# Shaping a minibinder against a Pseudovibrio DUF2147 protein

The target is a DUF2147 domain-containing protein from Pseudovibrio: MIRFLNASIKRLSIALSLFLLSYLHSFAGDPTGVWLRASGTSKIKITKCGEAYCGHLAWVKDPRNDIHNPDKSKRNRPLRGIQTVIDMKPDGENSWSGSLYNALDGKTYKGKMKLLSANKLSLKGCVLGGLICKGENWTRTQ

The starting design is a 63-residue minibinder: SDDDEEYLEMFFDLKGQALALFEKLAKKAEANGGKLNKKDEKLYKKAMKLFMELMRDFREYFQ

Predicted starting complex, target first:
Amino acid sequence: MIRFLNASIKRLSIALSLFLLSYLHSFAGDPTGVWLRASGTSKIKITKCGEAYCGHLAWVKDPRNDIHNPDKSKRNRPLRGIQTVIDMKPDGENSWSGSLYNALDGKTYKGKMKLLSANKLSLKGCVLGGLICKGENWTRTQ
Amino acid sequence: SDDDEEYLEMFFDLKGQALALFEKLAKKAEANGGKLNKKDEKLYKKAMKLFMELMRDFREYFQ
Repeated sequence: MIRFLNASIKRLSIALSLFLLSYLHSFAGDPTGVWLRASGTSKIKITKCGEAYCGHLAWVKDPRNDIHNPDKSKRNRPLRGIQTVIDMKPDGENSWSGSLYNALDGKTYKGKMKLLSANKLSLKGCVLGGLICKGENWTRTQ
Repeated sequence: SDDDEEYLEMFFDLKGQALALFEKLAKKAEANGGKLNKKDEKLYKKAMKLFMELMRDFREYFQ
């Protein structure tokens, strides 16, 4: 009786451990959705683009144009709808690398994004091969 | 404006990081007879280029 109960407890414990391990691996999340920047001044819609992820400004608190864009022909386009998250390809678990366009200065940075939880996304833009970076966390709204 | 405030925060953050890198490289040179190794010399040149671009962009932003 006790020996069979111990075997059943060990099988349940193994099954629970496999379930927990599977749950942790299932935690490889999906970065698609609508994300609010830390500043609260814009929302980015992230969608799949081929094998990568891309993001476009879905909402801007203060509607304005892309006036700092290095391409003069693009400076009259509204910020809403522009691509800011560019070609984010997998580089690890819940982690992607690509480019980030910053409309404030019109520059494109080497970018990294990491899904920290189901509703929290880390964005980081870098220069000098990653030695100088600025990052923030975005919060899922959809 | 909110944009101007966000730009200024970014500018001073990046400037501070560049200055910290220069200080680190200066300390390395001081500990090594006043010279940087080849890798750090290349890094110094790239960081100086970044710093000069950052200063130029700052001046142009407020024109």

The site on the target spans strands and loops. It includes the basic side chains R37, R64, K107 and K134, a loop surface around H68, L104 and D105, and a hydrophobic stretch formed by V127, L128, L131 and I132. The binder lays two helices across it.

Every binding verdict here rests on predicted structures, so structures and outcomes alike are computed rather than measured. Each mutant is built from, and compared with, the best design so far, called the incumbent.

## Along the two helices

Suppose M10L and E23A enter the starting design: what happens to binding? It is predicted to improve, and this mutant becomes the incumbent.

On helix 1, leucine 10 lies against target D105 and K134, as methionine does. Nearby, binder E6 gains a hydrogen bond to target S39, and binder Y7 settles against target D105. The less flexible leucine may seat the helix better. Position 23 has no lasting target contact in either form, though its contribution cannot be separated out.

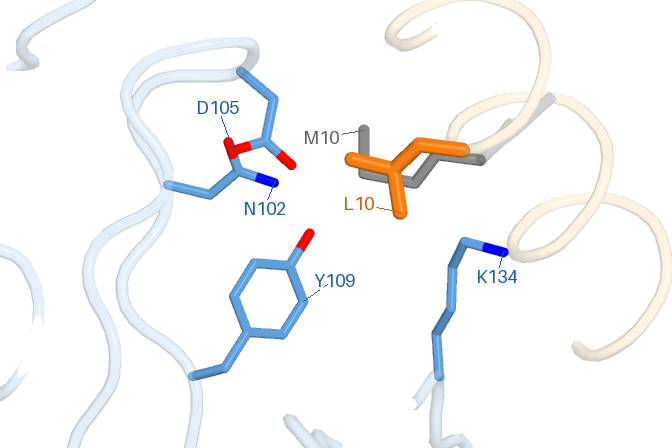
M10L, with the old side chain in gray, the new one in orange, and target N102, D105, Y109 and K134 in blue. Dashes in these pictures mark polar contacts in a single prediction; only those that persist from model to model count as bonds in the text.

Is the combination of D2A, L43I and Y61K affinity-enhancing, affinity-reducing or neutral? The prediction is affinity-reducing, so the incumbent stays.

Alanine 2 gives up a salt bridge to target K61. On helix 2, lysine 61 only grazes target H68, where tyrosine rests against it, while isoleucine 43 preserves the contact with target L131. Binder E6 also loses its hydrogen bonds to target S39 and T41. Several small losses may be adding up.

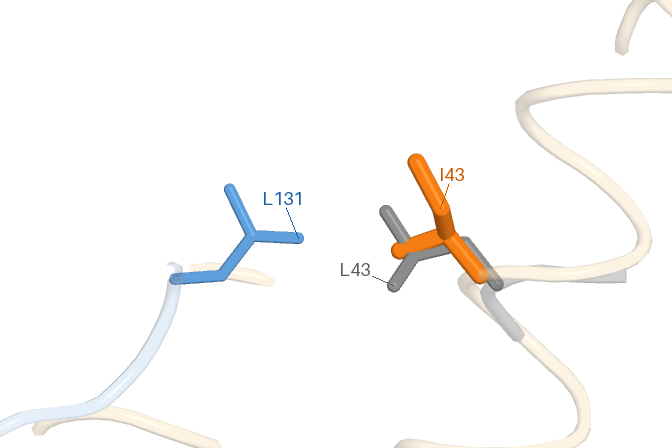
L43I beside target L131.

Is it correct to say that a mutant with L10R, L21Y and E53R outperforms the incumbent? No, it is predicted to fall far short.

The mutant cannot be placed reliably on the target, so only the old contacts offer clues. Binder L10 touches target K134, binder E53 pairs with target K107, and binder L21 just brushes target L128. Both arginines would bring positive charge toward a lysine, a plausible source of repulsion.

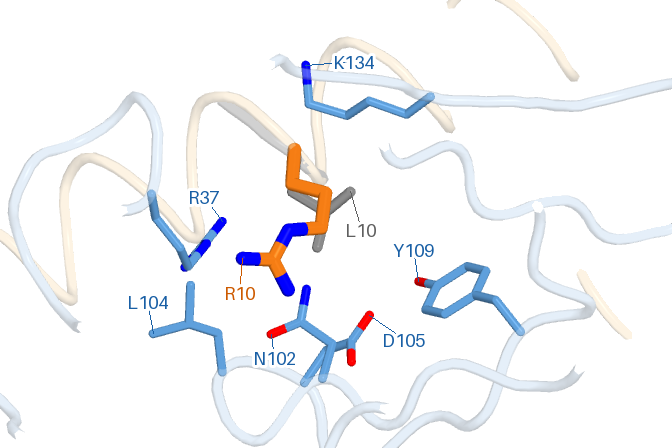
L10R laid onto the earlier design's pose, with target R37, N102, L104, D105, Y109 and K134.

With Y7R and A18W, does the binder hold the target more tightly or more loosely? More loosely, according to the prediction.

Arginine 7 trades tyrosine's contact with target D105 for hydrogen bonds to target H68 and the L104 backbone. Tryptophan 18 spreads over target V127, L128 and I132, whereas alanine hardly reaches I132. However, binder L14, L50 and Y61 lose their contacts with target Y109, V127 and H68, respectively. The new side chains may be displacing useful neighbors.

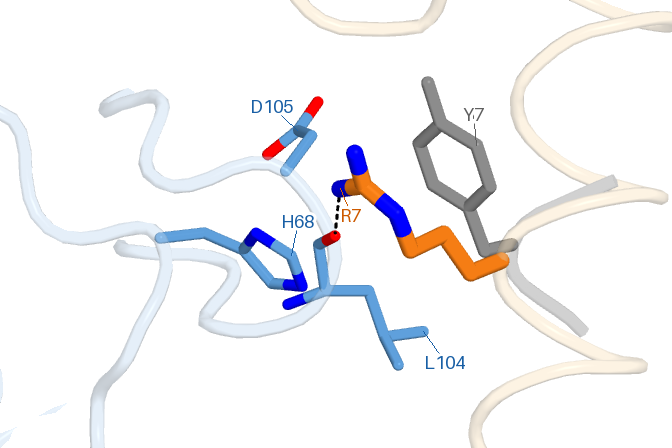
Y7R with target H68, L104 and D105.

## Acidic side chains and their surroundings

True or false: D3Y with L14Y would outperform the incumbent. False, the pair is expected to bind less well.

Tyrosine 3 touches more of the target, adding T41 and the D62 backbone, but it sacrifices aspartate's salt bridge to target R64. Tyrosine 14 extends beyond leucine's partner, target Y109, to I132, C133 and K134, while binder L10 slips off target D105. The added surface may not repay the lost charge pair.

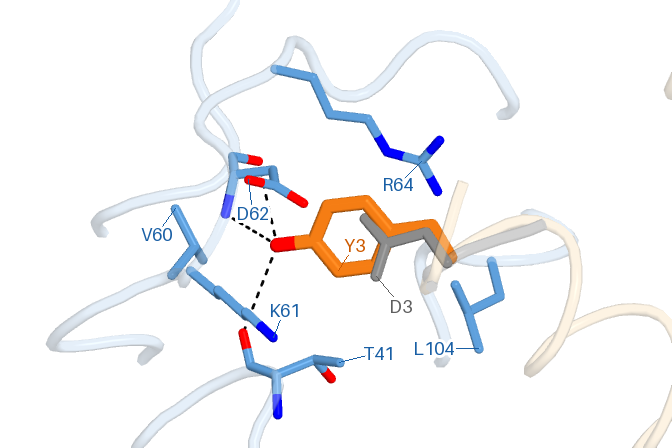
D3Y among target T41, V60, K61, D62, R64 and L104.

In what direction, if any, would D13A, A47I and D57E move binding? Sharply downward in the prediction.

No dependable bound arrangement emerges. Alanine 13 cannot keep aspartate's salt bridge to target K134, and glutamate 57 lengthens the side chain that pairs with target K107. Isoleucine 47 adds branched bulk where alanine skims target L128. Any of these could disturb the fit.

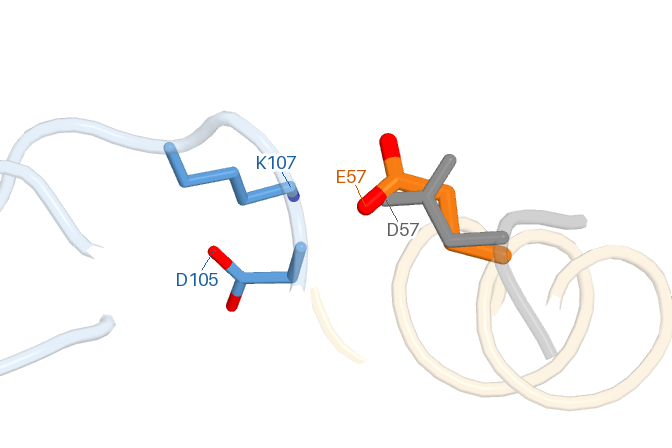
D57E with target D105 and K107.

Suppose D3Y and E6Y are introduced together: what happens to binding? It is predicted to weaken greatly.

In the incumbent, binder D3 and E6 form salt bridges to target R64 and R37, respectively, and both lean on target L104. E6 also hydrogen-bonds to target S39 and T41. The mutant's placement is uncertain, but two neutral rings cannot supply those charge pairs, which suggests that the acids help anchor the start of helix 1.

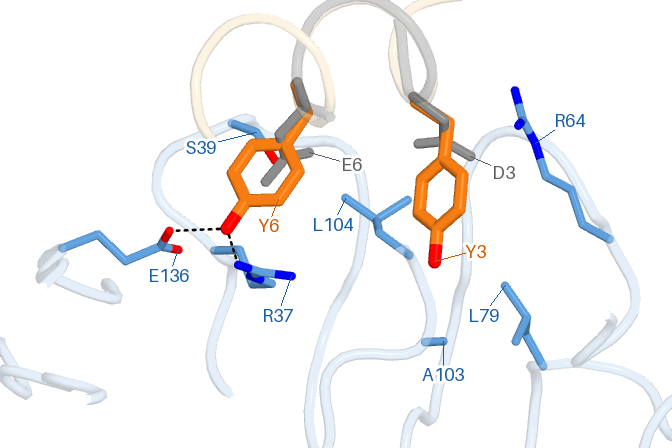
E6Y and D3Y with target R37, S39, R64, L79, A103, L104 and E136.

Do D2M, L21Y and D57A together enhance affinity, reduce it or leave it alone? They strongly reduce predicted affinity.

The substitutions remove an acid from each helix: binder D2, which pairs with target K61, and binder D57, which pairs with target K107. Tyrosine 21 adds bulk near target L128. Losing both salt bridges is a reasonable explanation, though the modelled complex is too uncertain to show new contacts.

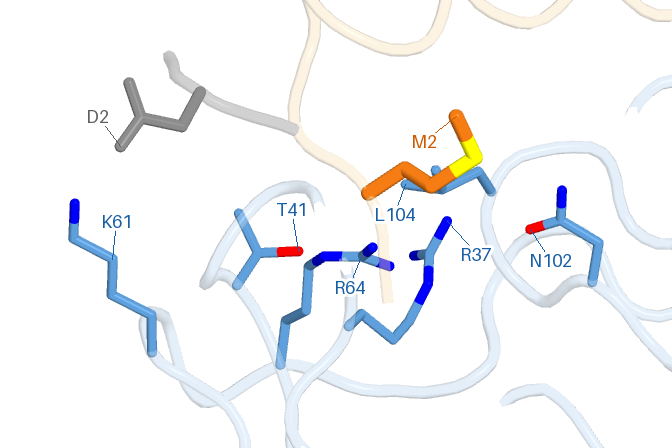
D2M laid onto the earlier design's pose, with target R37, T41, K61, R64, N102 and L104.

## Around target I132, K134 and H68

Is it fair to say that Q17S, L21M and E53R beat the incumbent? No, this mutant is computed to underperform by a wide margin.

Serine 17 still touches target I132 but lacks glutamine's hydrogen bond to the target C133 backbone, probably because it is too short. Position 21 exchanges a faint contact with target L128 for packing against I132. Arginine 53 replaces a salt bridge to target K107 with a glancing approach between like charges. Either lost polar interaction could matter.

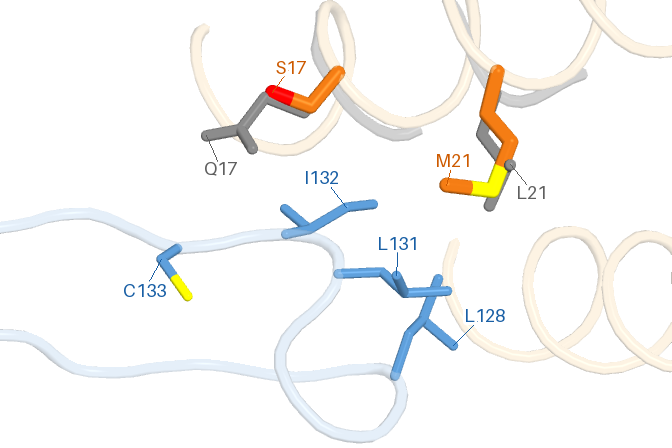
Q17S and L21M with target L128, L131, I132 and C133.

Would E9D and Y61R make binding tighter or looser? Tighter, the prediction says, and both substitutions pass into the new incumbent.

Arginine 61 keeps tyrosine's packing against target H68 and adds hydrogen bonds to that residue and the target L104 backbone. Its long reach and flat, donor-rich tip seem well suited to these loops. Position 9 has no stable target contact before or after, and binder E6 loses its hydrogen bonds to target S39 and T41. Arginine is the likelier contributor, although it is not tested alone.

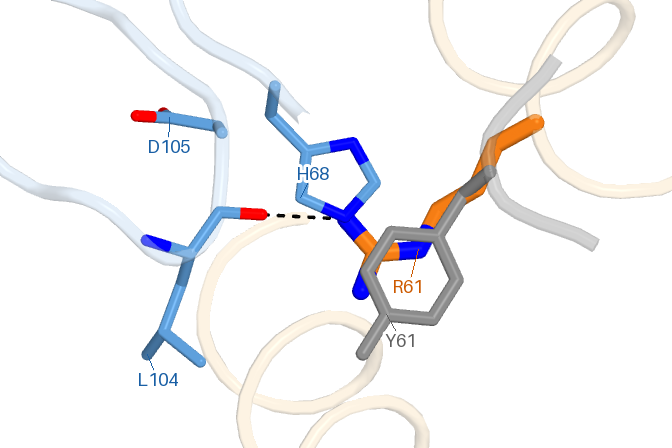
Y61R with target H68, L104 and D105.

True or false: adding L10F and A47S would improve on this incumbent. False, predicted binding is far worse.

Phenylalanine 10 retains leucine's contact with target K134 and also reaches target Y109. Serine 47, like alanine, scarcely meets target L128. These contacts do not explain so large a drop. The ring may fit awkwardly, or serine may make helix 2 less stable.

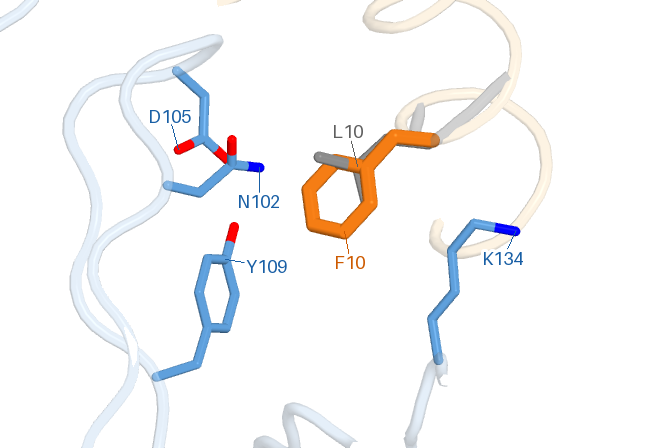
L10F with target N102, D105, Y109 and K134.

Which way, if any, would D13S, A18Y and E53D move binding? Upward in the prediction, so all three are carried forward.

Tyrosine 18 rests against target I132, which alanine hardly reaches, and binder K46 and A47 close onto target L128. Serine 13 gives up the salt bridge to target K134 but stays in contact with it. Position 53 now has no regular partner as either acid. Better coverage of the hydrophobic stretch may outweigh the lost charge.

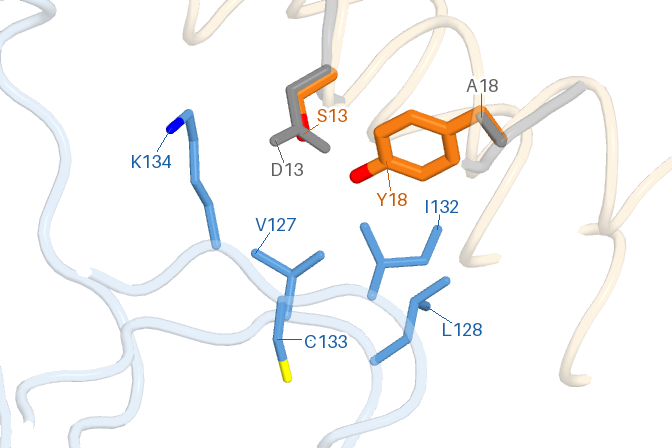
D13S and A18Y with target V127, L128, I132, C133 and K134.

Suppose the binder takes on L10F, Y18L and R61Y: what follows for binding? It is expected to weaken, and the incumbent holds.

Phenylalanine 10 again adds target Y109, and leucine 18 keeps touching target I132, but binder K46 and A47 come away from target L128. Tyrosine 61 packs against target H68 without arginine's hydrogen bonds. Losses in both regions could contribute, even though binder D2 gains a salt bridge to target K61.

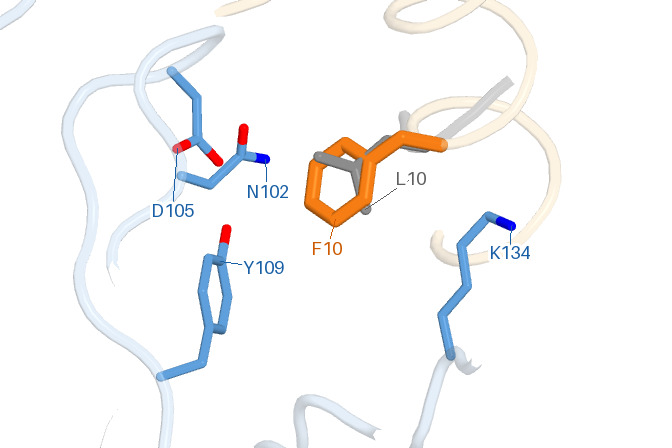
L10F beside target N102, D105, Y109 and K134.

How should L14I with R61Y be classified: enhancing, reducing or neutral? The pair reduces computed affinity.

Isoleucine 14 makes firmer contact with target I132, where leucine only brushes I132 and Y109. Tyrosine 61 once more forfeits the hydrogen bonds to target H68 and the L104 backbone. This strengthens the case for arginine, although isoleucine, a poorer helix former than leucine, may carry its own cost.

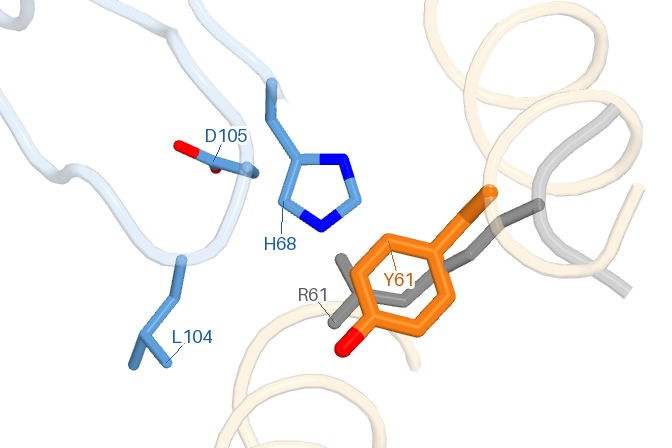
R61Y with target H68, L104 and D105.

## The target's arginine loops and L128

Is it correct that D3E, K46Y and L50E together outperform the incumbent? No, predicted binding is on par, and the substitutions are not kept.

Glutamate 3 preserves the salt bridge to target R64 while letting go of target L104. Tyrosine 46 takes over lysine's contact with target L128, from which glutamate 50 largely withdraws. Binder D2 pairs with target K61 and binder E6 hydrogen-bonds to target S39, so gains and losses may cancel.

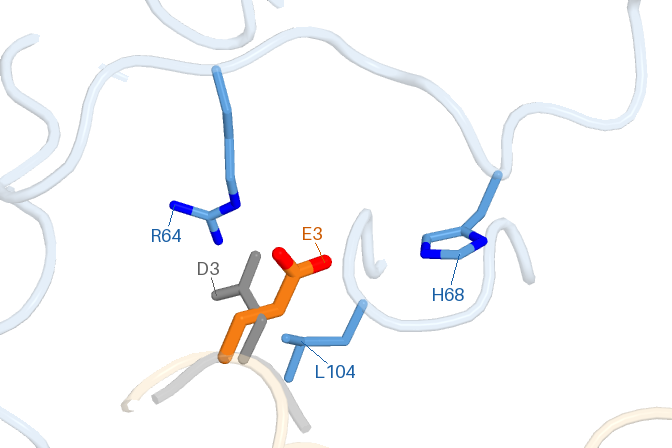
D3E with target R64, H68 and L104.

Does a mutant with E6K and L10Q bind more tightly or more loosely than the incumbent? Far more loosely, by prediction.

Lysine 6 reverses the charge that pairs with target R37, and glutamine 10 puts a polar amide where leucine lies along target K134. With no trustworthy placement for the mutant, repulsion and lost hydrophobic packing remain inferences from the old contacts.

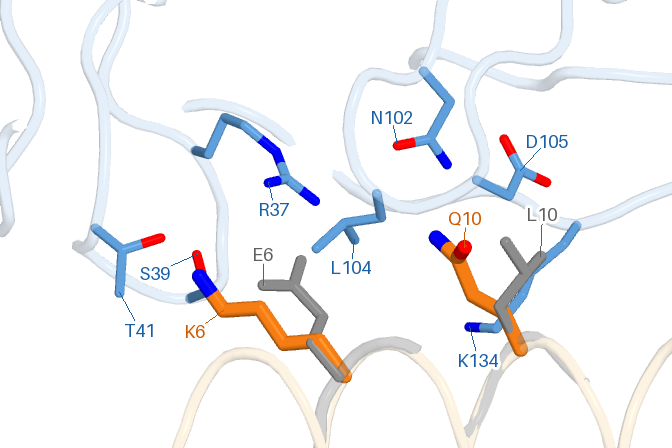
E6K and L10Q laid onto the earlier design's pose, with target R37, S39, T41, N102, L104, D105 and K134.

True or false: D3W, E6Y and A47Y would together surpass the incumbent. False, they are predicted to do much worse.

Aromatic rings replace the acids that pair with target R64 and R37, and tyrosine 47 needs far more room than the alanine sitting against target L128. The bound arrangement is unresolved, as it is with D3Y and E6Y, which again points to the missing acids.

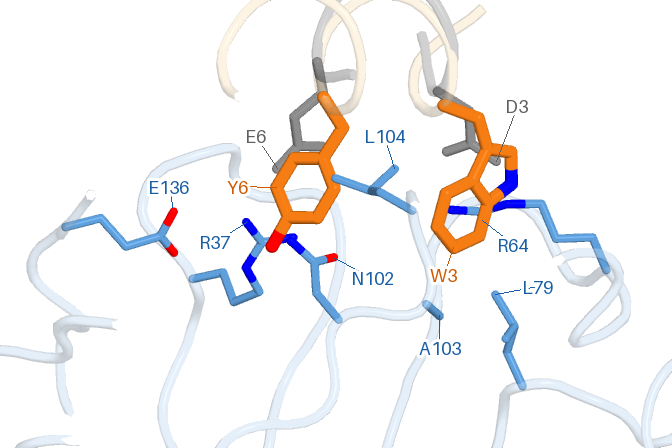
E6Y and D3W laid onto the earlier design's pose, with target R37, R64, L79, N102, A103, L104 and E136.

## The whole interface

The best design overall carries E9D, M10L, D13S, A18Y, E23A, E53D and Y61R. It is predicted to bind far better than the start, with a confidently modelled interface.

Its sequence is: SDDDEEYLDLFFSLKGQYLALFAKLAKKAEANGGKLNKKDEKLYKKAMKLFMDLMRDFRERFQ

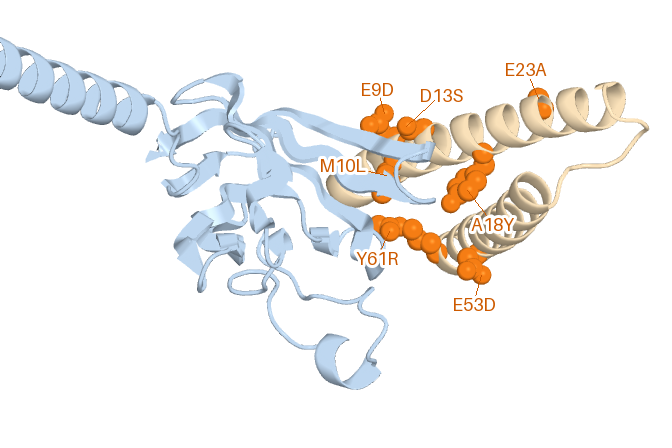
The final complex, with the target in pale blue, the binder in pale orange, and side chains that differ from the start as orange spheres.

The predictions favor acids facing the target's basic residues: binder E6 at target R37, D57 at target K107, and D3 at target R64, where glutamate also appears tolerable. Binder D9 ends up paired with target K134, which may explain why serine suffices at position 13. The favored design also has two long polar side chains that reach the target's backbone, Q17 at target C133 and R61 at target L104, with R61 engaging target H68 as well.

For packing, the predictions favor leucine at binder position 10, Y7 against target D105, and Y18 against target I132. Binder L43, K46, A47 and L50 gather around target L128, with L43 also covering target L131.

They disfavor mutants with aromatic rings at binder positions 3 and 6, positive charge at 6, 10 or 53, phenylalanine at 10, or replacements for A47 or D57. Because these substitutions all arrive alongside others, each warning is provisional. Extra contact alone is a poor guide on this target, where added bulk looks most promising at the hydrophobic stretch and with the acidic anchors and backbone hydrogen bonds left intact.